# Changing a minibinder for a Clostridium PTS subunit IIA

The target is PTS sugar transporter subunit IIA from Clostridium.

Target sequence: MKIYSPCLGVVKHLENVNDVAFAQKLIGDGIAVVPKEGNIVSPIDGEVAMVFPTGHAIGLKTDEGVEILIHVGIDTVELDGKGFKAFVKQGDKVKVGDKLLKINLEEVINEGYEVDTMILVTDIANYKKVVQVPEEKVSESDLIFNLE

Starting binder sequence: SEEEKMRQLIALQYRQIALVDKAYDIKQSHLQELKDQGEDNEDNIKEVERIHRSMLVKISALAQFAAVVILNQ

Here is the predicted structure of the unmutated complex.
């Protein structure tokens, strides 16, 4: 199964993220993208399972039943929604490239937060392997990892 | 069943918290030993506390997402 970039940016392998919980896969397995622009689109075809109240994270479920968490930034829940806008709600159907969030990257960075955006499989016990693409520039909806 | 999945989620969450708490206790005990030996490591102690809280927040978020998935099928 293929997972696509939610944003224009640069791939960062999950183990290189400056947060132990993400880097050691406590939350899930996947990849990070460091966004160049604040548009966040769906990395999968499926359904919105949850939009976190602060808009910094969204839970998705693929058509195959895979659970995907998009988490924008590190500790950005502390911003209490400042700099985040969601365009979808629980139950919405989405396809790769559909608009999910708008992030004011400048504002988030100015508040002192890293903007590394994690795209994680959270029900990882059901899958064998995440294969990350190289740490290179990606556009919205480019391949970022394969799930076996 | 839905009830069985929720029970498994709660058990998983408790195990994750226990692991994070154990790692925190080990690190803080080590830093306290160094402090007792005369090292000035107050900033490190505070940073370990911050990291611990940050990890617990993420575990909570993961559990909330998993719970929503279970309750909505």
């Amino acid at each position: 199964m293929k997972i696509y970039s939610p944003c224009l940016g640069v791939v960062k392998h999950l183990e290189n993220v400056n947060d132990v919980a993400f880097a050691q896969k406590l939350i899930g397995d996947g990849i990070a993208v460091v966004p160049k622009e604040g548009n966040i689109v769906s990395p999968i075809d499926g359904e919105v399972a949850m939009v976190f109240p602060t808009g910094h994270a969204i839970g998705l479920k693929t058509d195959e039943g895979v659970e995907i968490l998009i988490h924008v930034g590190i500790d950005t829940v502390e911003l209490d929604g400042k700099g985040f806008k969601a365009f979808v709600k629980q139950g919405d159907k989405v396809k790769v490239g559909d608009k999910l969030l708008k992030i004011n990257l400048e504002e988030v960075i100015n508040e002192g937060y890293e903007v590394d955006t994690m795209i994680l499989v959270t029900d990882i016990a059901n899958y064998k392997k995440v294969v990350q693409v190289p740490e290179e520039k990606v556009s919205e909806s480019d391949l970022i990892f394969n799930l076996e | 069943s839905e009830e069985e999945k929720m029970r498994q989620l709660i058990a998983l969450q408790y195990r994750q918290i226990a692991l994070v708490d154990k790692a925190y206790d080990i690190k803080q005990s080590h830093l306290q030993e160094l402090k007792d030996q005369g090292e000035d490591n107050e900033d490190n102690i505070k940073e370990v506390e911050r990291i611990h809280r940050s990890m617990l927040v993420k575990i909570s978020a993961l559990a909330q997402f998993a719970a929503v998935v279970i309750l909505n099928q």

Every structure and outcome here is computed, and none has been measured.

## Step 1: Binder positions 54 and 58

The binder's Ser54 hydrogen-bonds to target Asp75. Its Lys58 forms salt bridges with target Asp19 and Asp75 and lies against Ala21, Phe22 and Ile27. Would changing serine 54 to methionine and lysine 58 to arginine likely compromise the binder's hold?

Prediction: Yes, severely. No reliable binding arrangement emerges, so the starting design remains the template. Methionine lacks serine's hydroxyl, and arginine's broader tip may not fit between the aspartates.

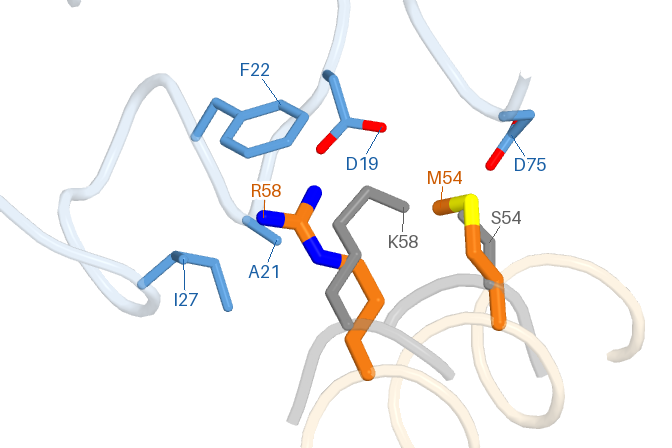
Serine 54 to methionine and lysine 58 to arginine, overlaid on the earlier pose near target Asp19 and Asp75, with old side chains gray, new ones orange and target residues blue. Only one of the repeated predictions is pictured each time, with dashes for its possible hydrogen bonds; the description keeps to bonds found in a majority of the models.

## Step 2: Binder positions 58 and 65

Binder Lys58 pairs with two target aspartates, while binder Phe65 rests on target Gly59, Glu67, Ile68, Leu69 and Thr122. Is binding worse or better with lysine 58 to glutamine and phenylalanine 65 to tyrosine?

Prediction: Far worse, with no dependable pose. Glutamine gives up the positive charge, and tyrosine adds a hydroxyl that may be hard to bury. Either could be responsible.

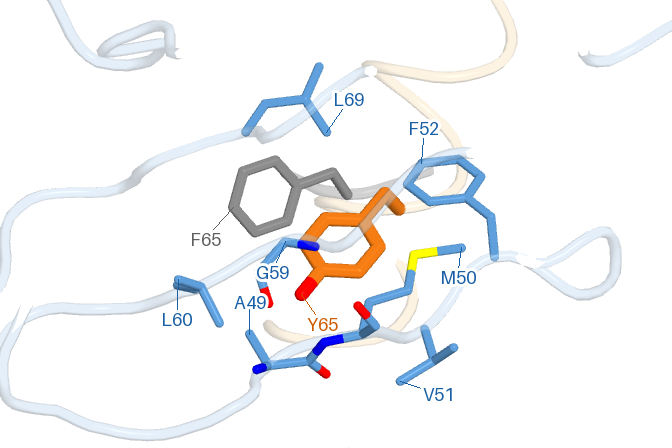
Phenylalanine 65 to tyrosine, overlaid on the earlier pose near target Met50, Gly59 and Leu69.

## Step 3: Binder positions 64 and 65

Binder Gln64 touches target Met50, beside the patch that Phe65 covers. With glutamine 64 to methionine and phenylalanine 65 to leucine, does the variant or the template bind more tightly?

Prediction: The template, by far. The variant's placement is uncertain. Leucine is hydrophobic but may be too small to replace the ring, and methionine's share is unknown.

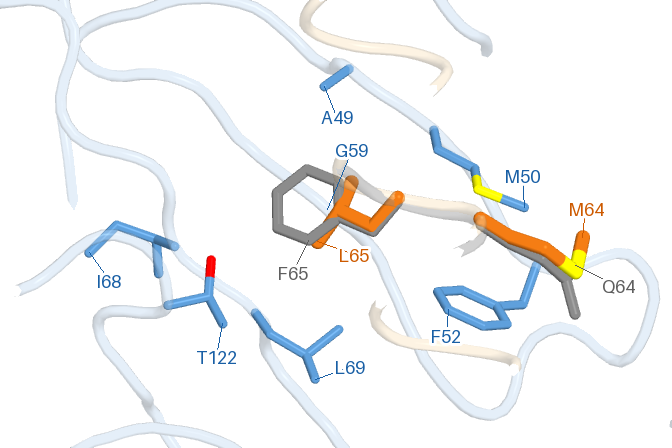
Glutamine 64 to methionine and phenylalanine 65 to leucine, near target Met50, Phe52 and Leu69.

## Step 4: Binder positions 58 and 65

The binder's Lys58 reaches target Asp19 and Asp75, and its Phe65 sits against target Gly59 and Leu69. Is binding lower or higher after changing lysine 58 to arginine and phenylalanine 65 to leucine?

Prediction: Much lower, again without a trustworthy pose. Both changes preserve chemical class, which suggests that shape matters at one or both sites.

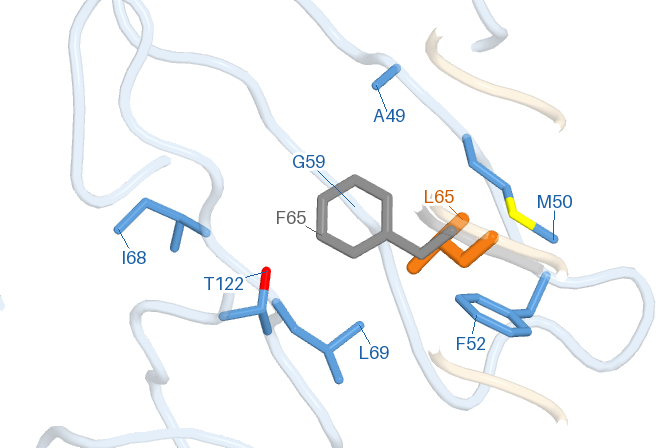
Phenylalanine 65 to leucine, overlaid on the earlier pose near target Gly59, Ile68 and Leu69.

## Step 5: Binder positions 61 and 72

Binder Ala61 contacts target Phe52, and binder Asn72 only grazes target Gln90. Would alanine 61 to glutamate and asparagine 72 to threonine likely compromise the hold?

Prediction: Unlikely; it would probably tighten, and this variant becomes the template. Glu61 keeps the Phe52 contact and hydrogen-bonds to target His56 and His71, while Thr72 stays marginal. Binder Met55 also gains target Ala21, and binder Gln64 gains Phe52. A carboxylate reaching both histidines is the likelier cause, though neither change is tried alone.

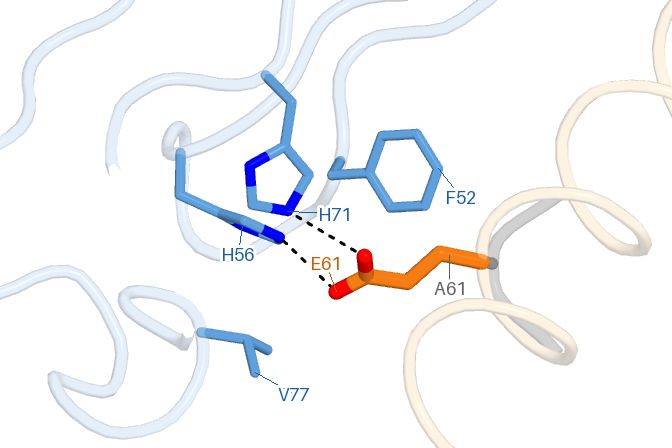
Alanine 61 to glutamate, near target Phe52, His56 and His71.

## Step 6: Binder positions 65 and 69

Binder Phe65 now also touches target Ala49, and binder Val69 leans on target Glu67. Is binding worse or better with phenylalanine 65 to tyrosine and valine 69 to lysine?

Prediction: Far worse, and the binder finds no convincing position. Lysine could in principle pair with Glu67, but tyrosine's hydroxyl may again be the obstacle.

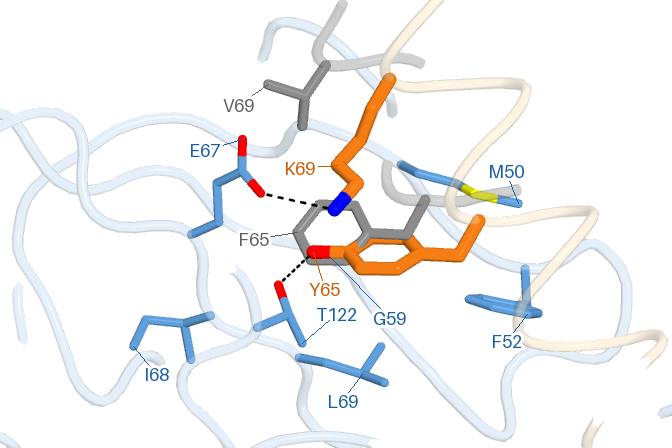
Phenylalanine 65 to tyrosine and valine 69 to lysine, near target Gly59, Glu67 and Leu69.

## Step 7: Binder positions 61 and 65

Binder Glu61 engages target His56 and His71, and Phe65 covers the neighboring patch. Compare the template with a variant carrying glutamate 61 to alanine and phenylalanine 65 to leucine: which binds more tightly?

Prediction: The template, by a wide margin. Ala61 keeps only target Phe52, and Leu65 reaches only target Gly59 and Leu69. Binder Gln16 and Ile59 also lose target Leu26. Shrinking both side chains probably leaves the interface underfilled.

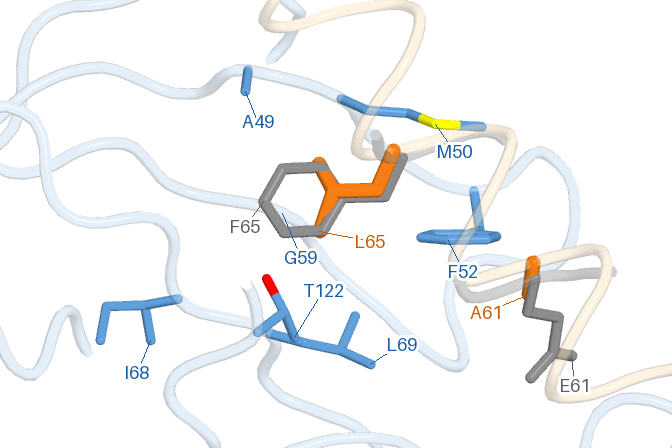
Glutamate 61 to alanine and phenylalanine 65 to leucine, near target Phe52, Gly59 and Leu69.

## Step 8: Binder positions 61 and 69

The binder's Glu61 touches target Phe52 and both histidines, and its Val69 touches target Glu67. Is binding lower or higher after glutamate 61 to leucine and valine 69 to serine?

Prediction: Lower. Leu61 packs against target Phe52 and Leu69 but cannot hydrogen-bond to the histidines. Ser69 bonds to target Lys61 and Glu67, which apparently does not compensate.

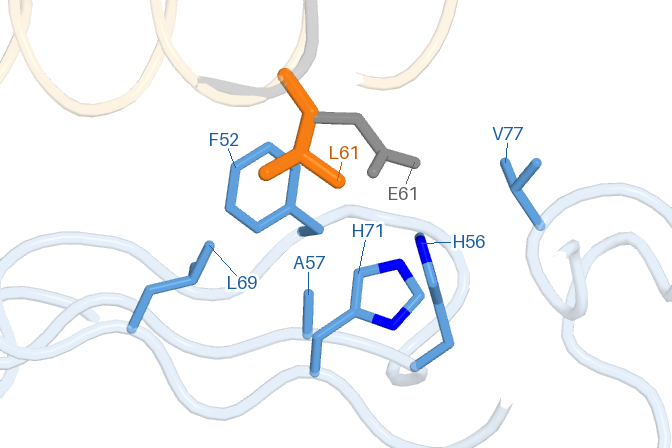
Glutamate 61 to leucine, near target Phe52, His56, Leu69 and His71.

## Step 9: Binder positions 61 and 65

Binder Glu61 spans the target's histidine pair, and the Phe65 ring lies over target Gly59. Would glutamate 61 to aspartate and phenylalanine 65 to isoleucine likely compromise the hold?

Prediction: Yes, greatly, leaving the pose unresolved. Aspartate may be too short to reach the histidines, and branched isoleucine may imitate a flat ring poorly.

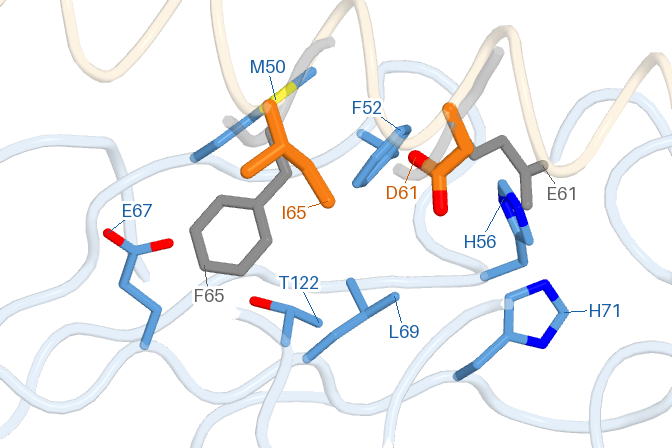
Glutamate 61 to aspartate and phenylalanine 65 to isoleucine, overlaid on the earlier pose near target His56, Leu69 and His71.

## Step 10: Binder positions 34 and 36

Leu34 and Asp36, on the binder's first helix, make no lasting target contact. Is binding worse or better with leucine 34 to alanine and aspartate 36 to glutamate?

Prediction: Neither; it is about the same, and the template stays. The new residues also remain clear of the target, which probably explains the tolerance.

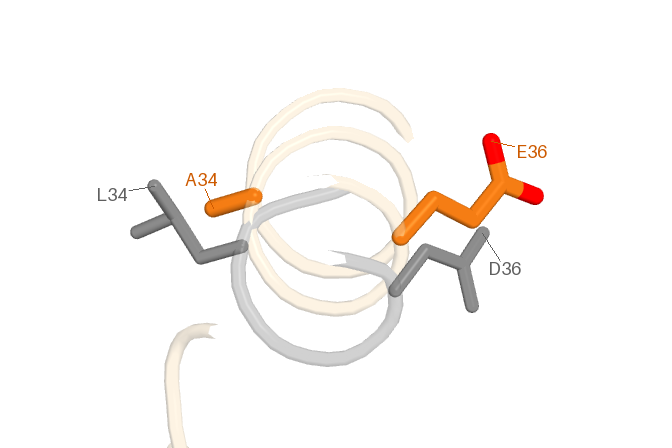
Leucine 34 to alanine and aspartate 36 to glutamate, with no target residue close enough to draw.

## Step 11: Binder positions 59 and 68

Binder Ile59 rests on target Leu26, and binder Val68 on target Met50. With isoleucine 59 to leucine and valine 68 to alanine, does the variant or the template bind more tightly?

Prediction: The template, by far. Leu59 merely brushes target Leu26 and Ile27, while Ala68 keeps Met50. Binder Gln16 loses Leu26, although Met55 gains it. Looser packing around this target leucine may be the cost.

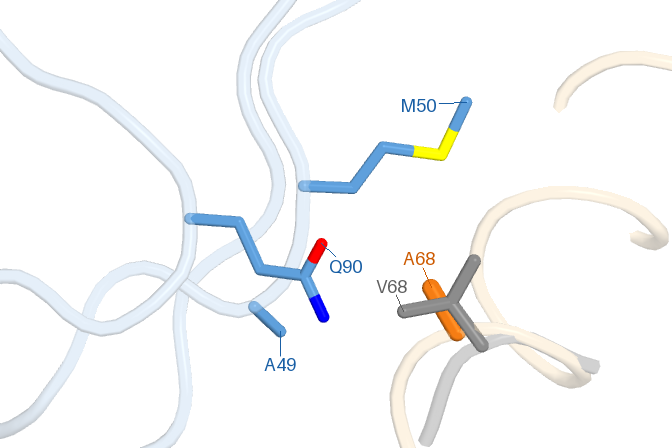
Valine 68 to alanine, near target Ala49, Met50 and Gln90.

## Step 12: Binder positions 59 and 65

The binder's Ile59 meets target Leu26, and its Phe65 stretches from target Ala49 to Thr122. Is binding lower or higher after isoleucine 59 to valine and phenylalanine 65 to leucine?

Prediction: Much lower. Val59 retains Leu26, but Leu65 holds only target Gly59 and Leu69, and the binder shifts. Losing the ring is the likelier cause.

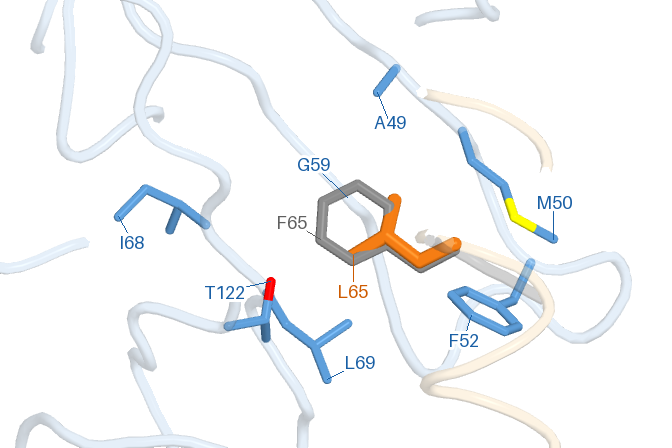
Phenylalanine 65 to leucine, near target Ala49, Gly59, Leu69 and Thr122.

## Step 13: Binder positions 29 and 59

Binder Ser29 has no consistent target partner, while Ile59 contacts target Leu26. Would serine 29 to aspartate and isoleucine 59 to leucine likely compromise the hold?

Prediction: Yes, substantially. Asp29 makes no steady contact. As in step 11, Leu59 only skims target Leu26 and Ile27, and binder Gln16 loses Leu26. The repetition suggests that isoleucine's branching fits better here.

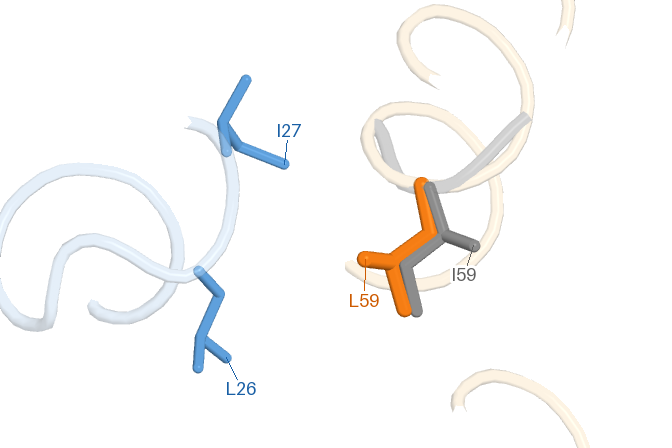
Isoleucine 59 to leucine, near target Leu26 and Ile27.

## Step 14: Binder positions 30 and 66

Neither His30 nor Ala66 of the binder steadily touches the target. Is binding worse or better with histidine 30 to phenylalanine and alanine 66 to lysine?

Prediction: Better, and this variant becomes the template. Phe30 packs against target Val20. Lys66 forms a salt bridge with target Glu67 and hydrogen-bonds to Thr122, including its backbone. Binder Arg15 reaches that backbone too. Binder Leu19 and Lys22 replace Gln16 and Ile59 against target Leu26, and binder Met55 loses target Ala21. Greater involvement of the first helix may explain the gain, but the two changes cannot be separated here.

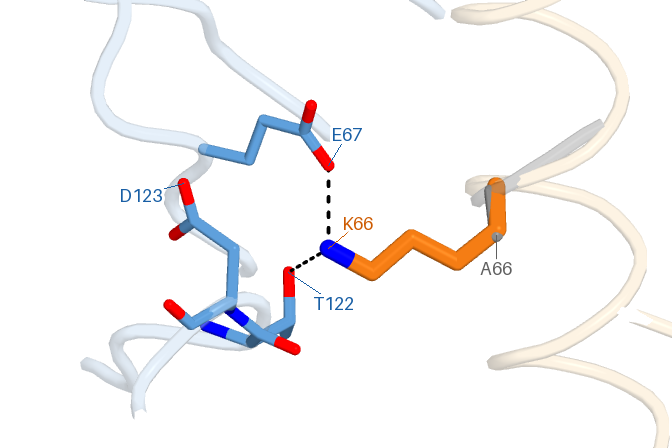
Alanine 66 to lysine, near target Glu67, Thr122 and Asp123.

## Step 15: Binder positions 61 and 65

Binder Glu61 still bonds to the target histidines, and Phe65's patch now includes target Met50. With glutamate 61 to isoleucine and phenylalanine 65 to lysine, which binds more tightly, variant or template?

Prediction: The template, by a large margin. Ile61 scarcely reaches target Phe52, which is also Lys65's only partner. Binder Arg15 and Val69 lose their contacts. The swap probably mismatches both sites, offering a nonpolar group to the histidines and a charge to a largely hydrophobic patch.

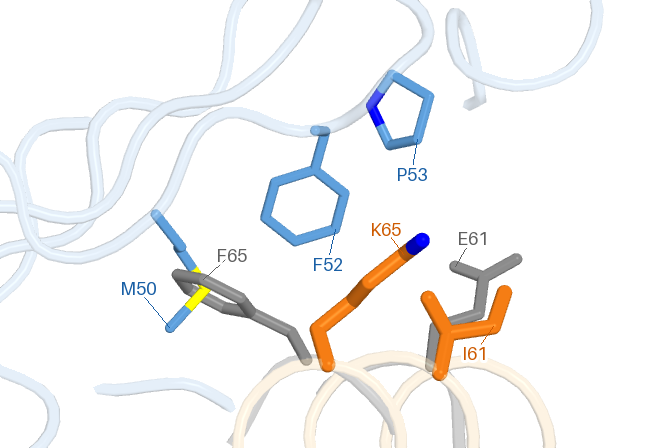
Glutamate 61 to isoleucine and phenylalanine 65 to lysine near target Met50, Phe52 and Pro53, with the old binder overlaid on the new pose.

## Step 16: Binder positions 64 and 66

Binder Gln64 lightly touches target Met50 and Phe52, while Lys66 engages target Glu67 and Thr122. Is binding lower or higher after glutamine 64 to valine and lysine 66 to alanine?

Prediction: Neither; it is essentially the same, so the template stays. Ala66 makes no steady contact, Val64 packs against Met50, and binder Met55 regains target Ala21. Either this packing offsets the loss, or Lys66 contributes less than its contacts suggest.

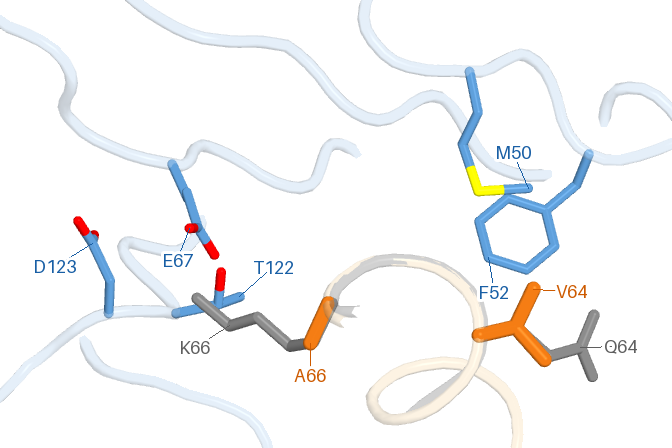
Glutamine 64 to valine and lysine 66 to alanine, near target Met50, Glu67 and Thr122.

## Step 17: Binder positions 24 and 68

Binder Tyr24 has no stable target contact, and Val68 lies against target Met50. Would tyrosine 24 to glycine and valine 68 to threonine likely compromise the hold?

Prediction: Unlikely; it probably stays the same, and the template is kept. Gly24 remains out of contact. Thr68 preserves the Met50 packing, probably because threonine resembles valine in shape.

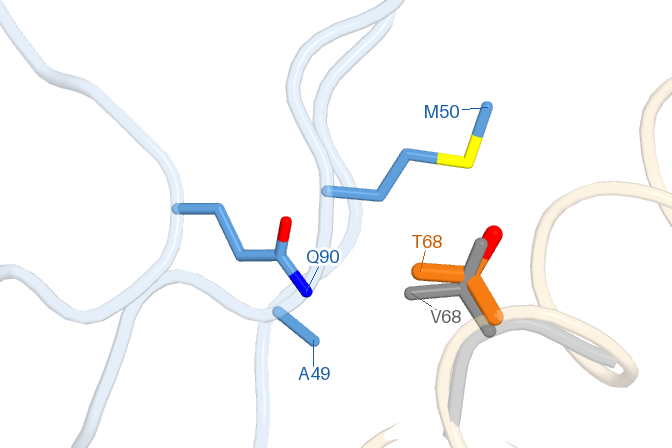
Valine 68 to threonine, near target Ala49, Met50 and Gln90.

## What this target wants from a binder

The best design comes from step 14 and carries Phe30, Glu61, Lys66 and Thr72. It is predicted to bind far better than the starting design, with a confidently modelled interface.

Final binder sequence: SEEEKMRQLIALQYRQIALVDKAYDIKQSFLQELKDQGEDNEDNIKEVERIHRSMLVKISELAQFKAVVILTQ

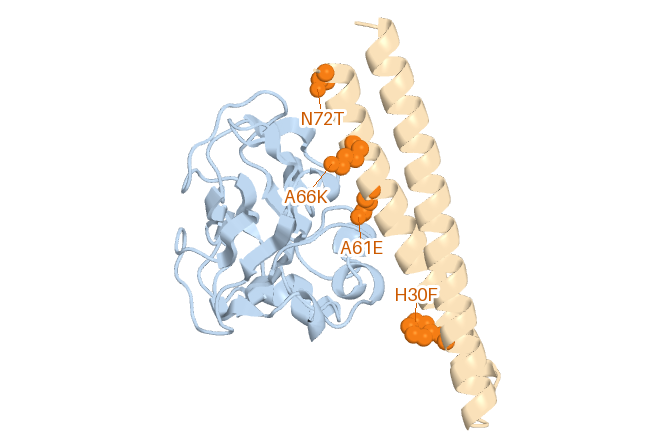
The final complex, with the target pale blue, the binder pale orange and side chains that differ from the start as orange spheres.

The predictions favor three anchors on the binder's second helix. Phe65 lays a hydrophobic ring over target Gly59 and Leu69. Lys58 pairs with target Asp19 and Asp75, supported by binder Arg50 and Ser54 at Asp75. Glu61 extends a carboxylate to target His56 and His71. Every variant replacing one of these fares worse, although each also carries a second change.

Around the anchors, the predictions favor nonpolar packing: Leu62 on target Ile27, Phe30 on target Val20, and Leu19 and Ile26 on target Leu26. Position 68 accepts valine or threonine against target Met50. Lys66 complements target Glu67 but may be dispensable, and positions 24, 34 and 36 appear tolerant.

The computed results argue against even conservative swaps at the heart of the interface: leucine, isoleucine or tyrosine at 65, arginine or glutamine at 58, aspartate at 61, and leucine at 59. They also disfavor a nonpolar side chain at 61 and lysine at 65.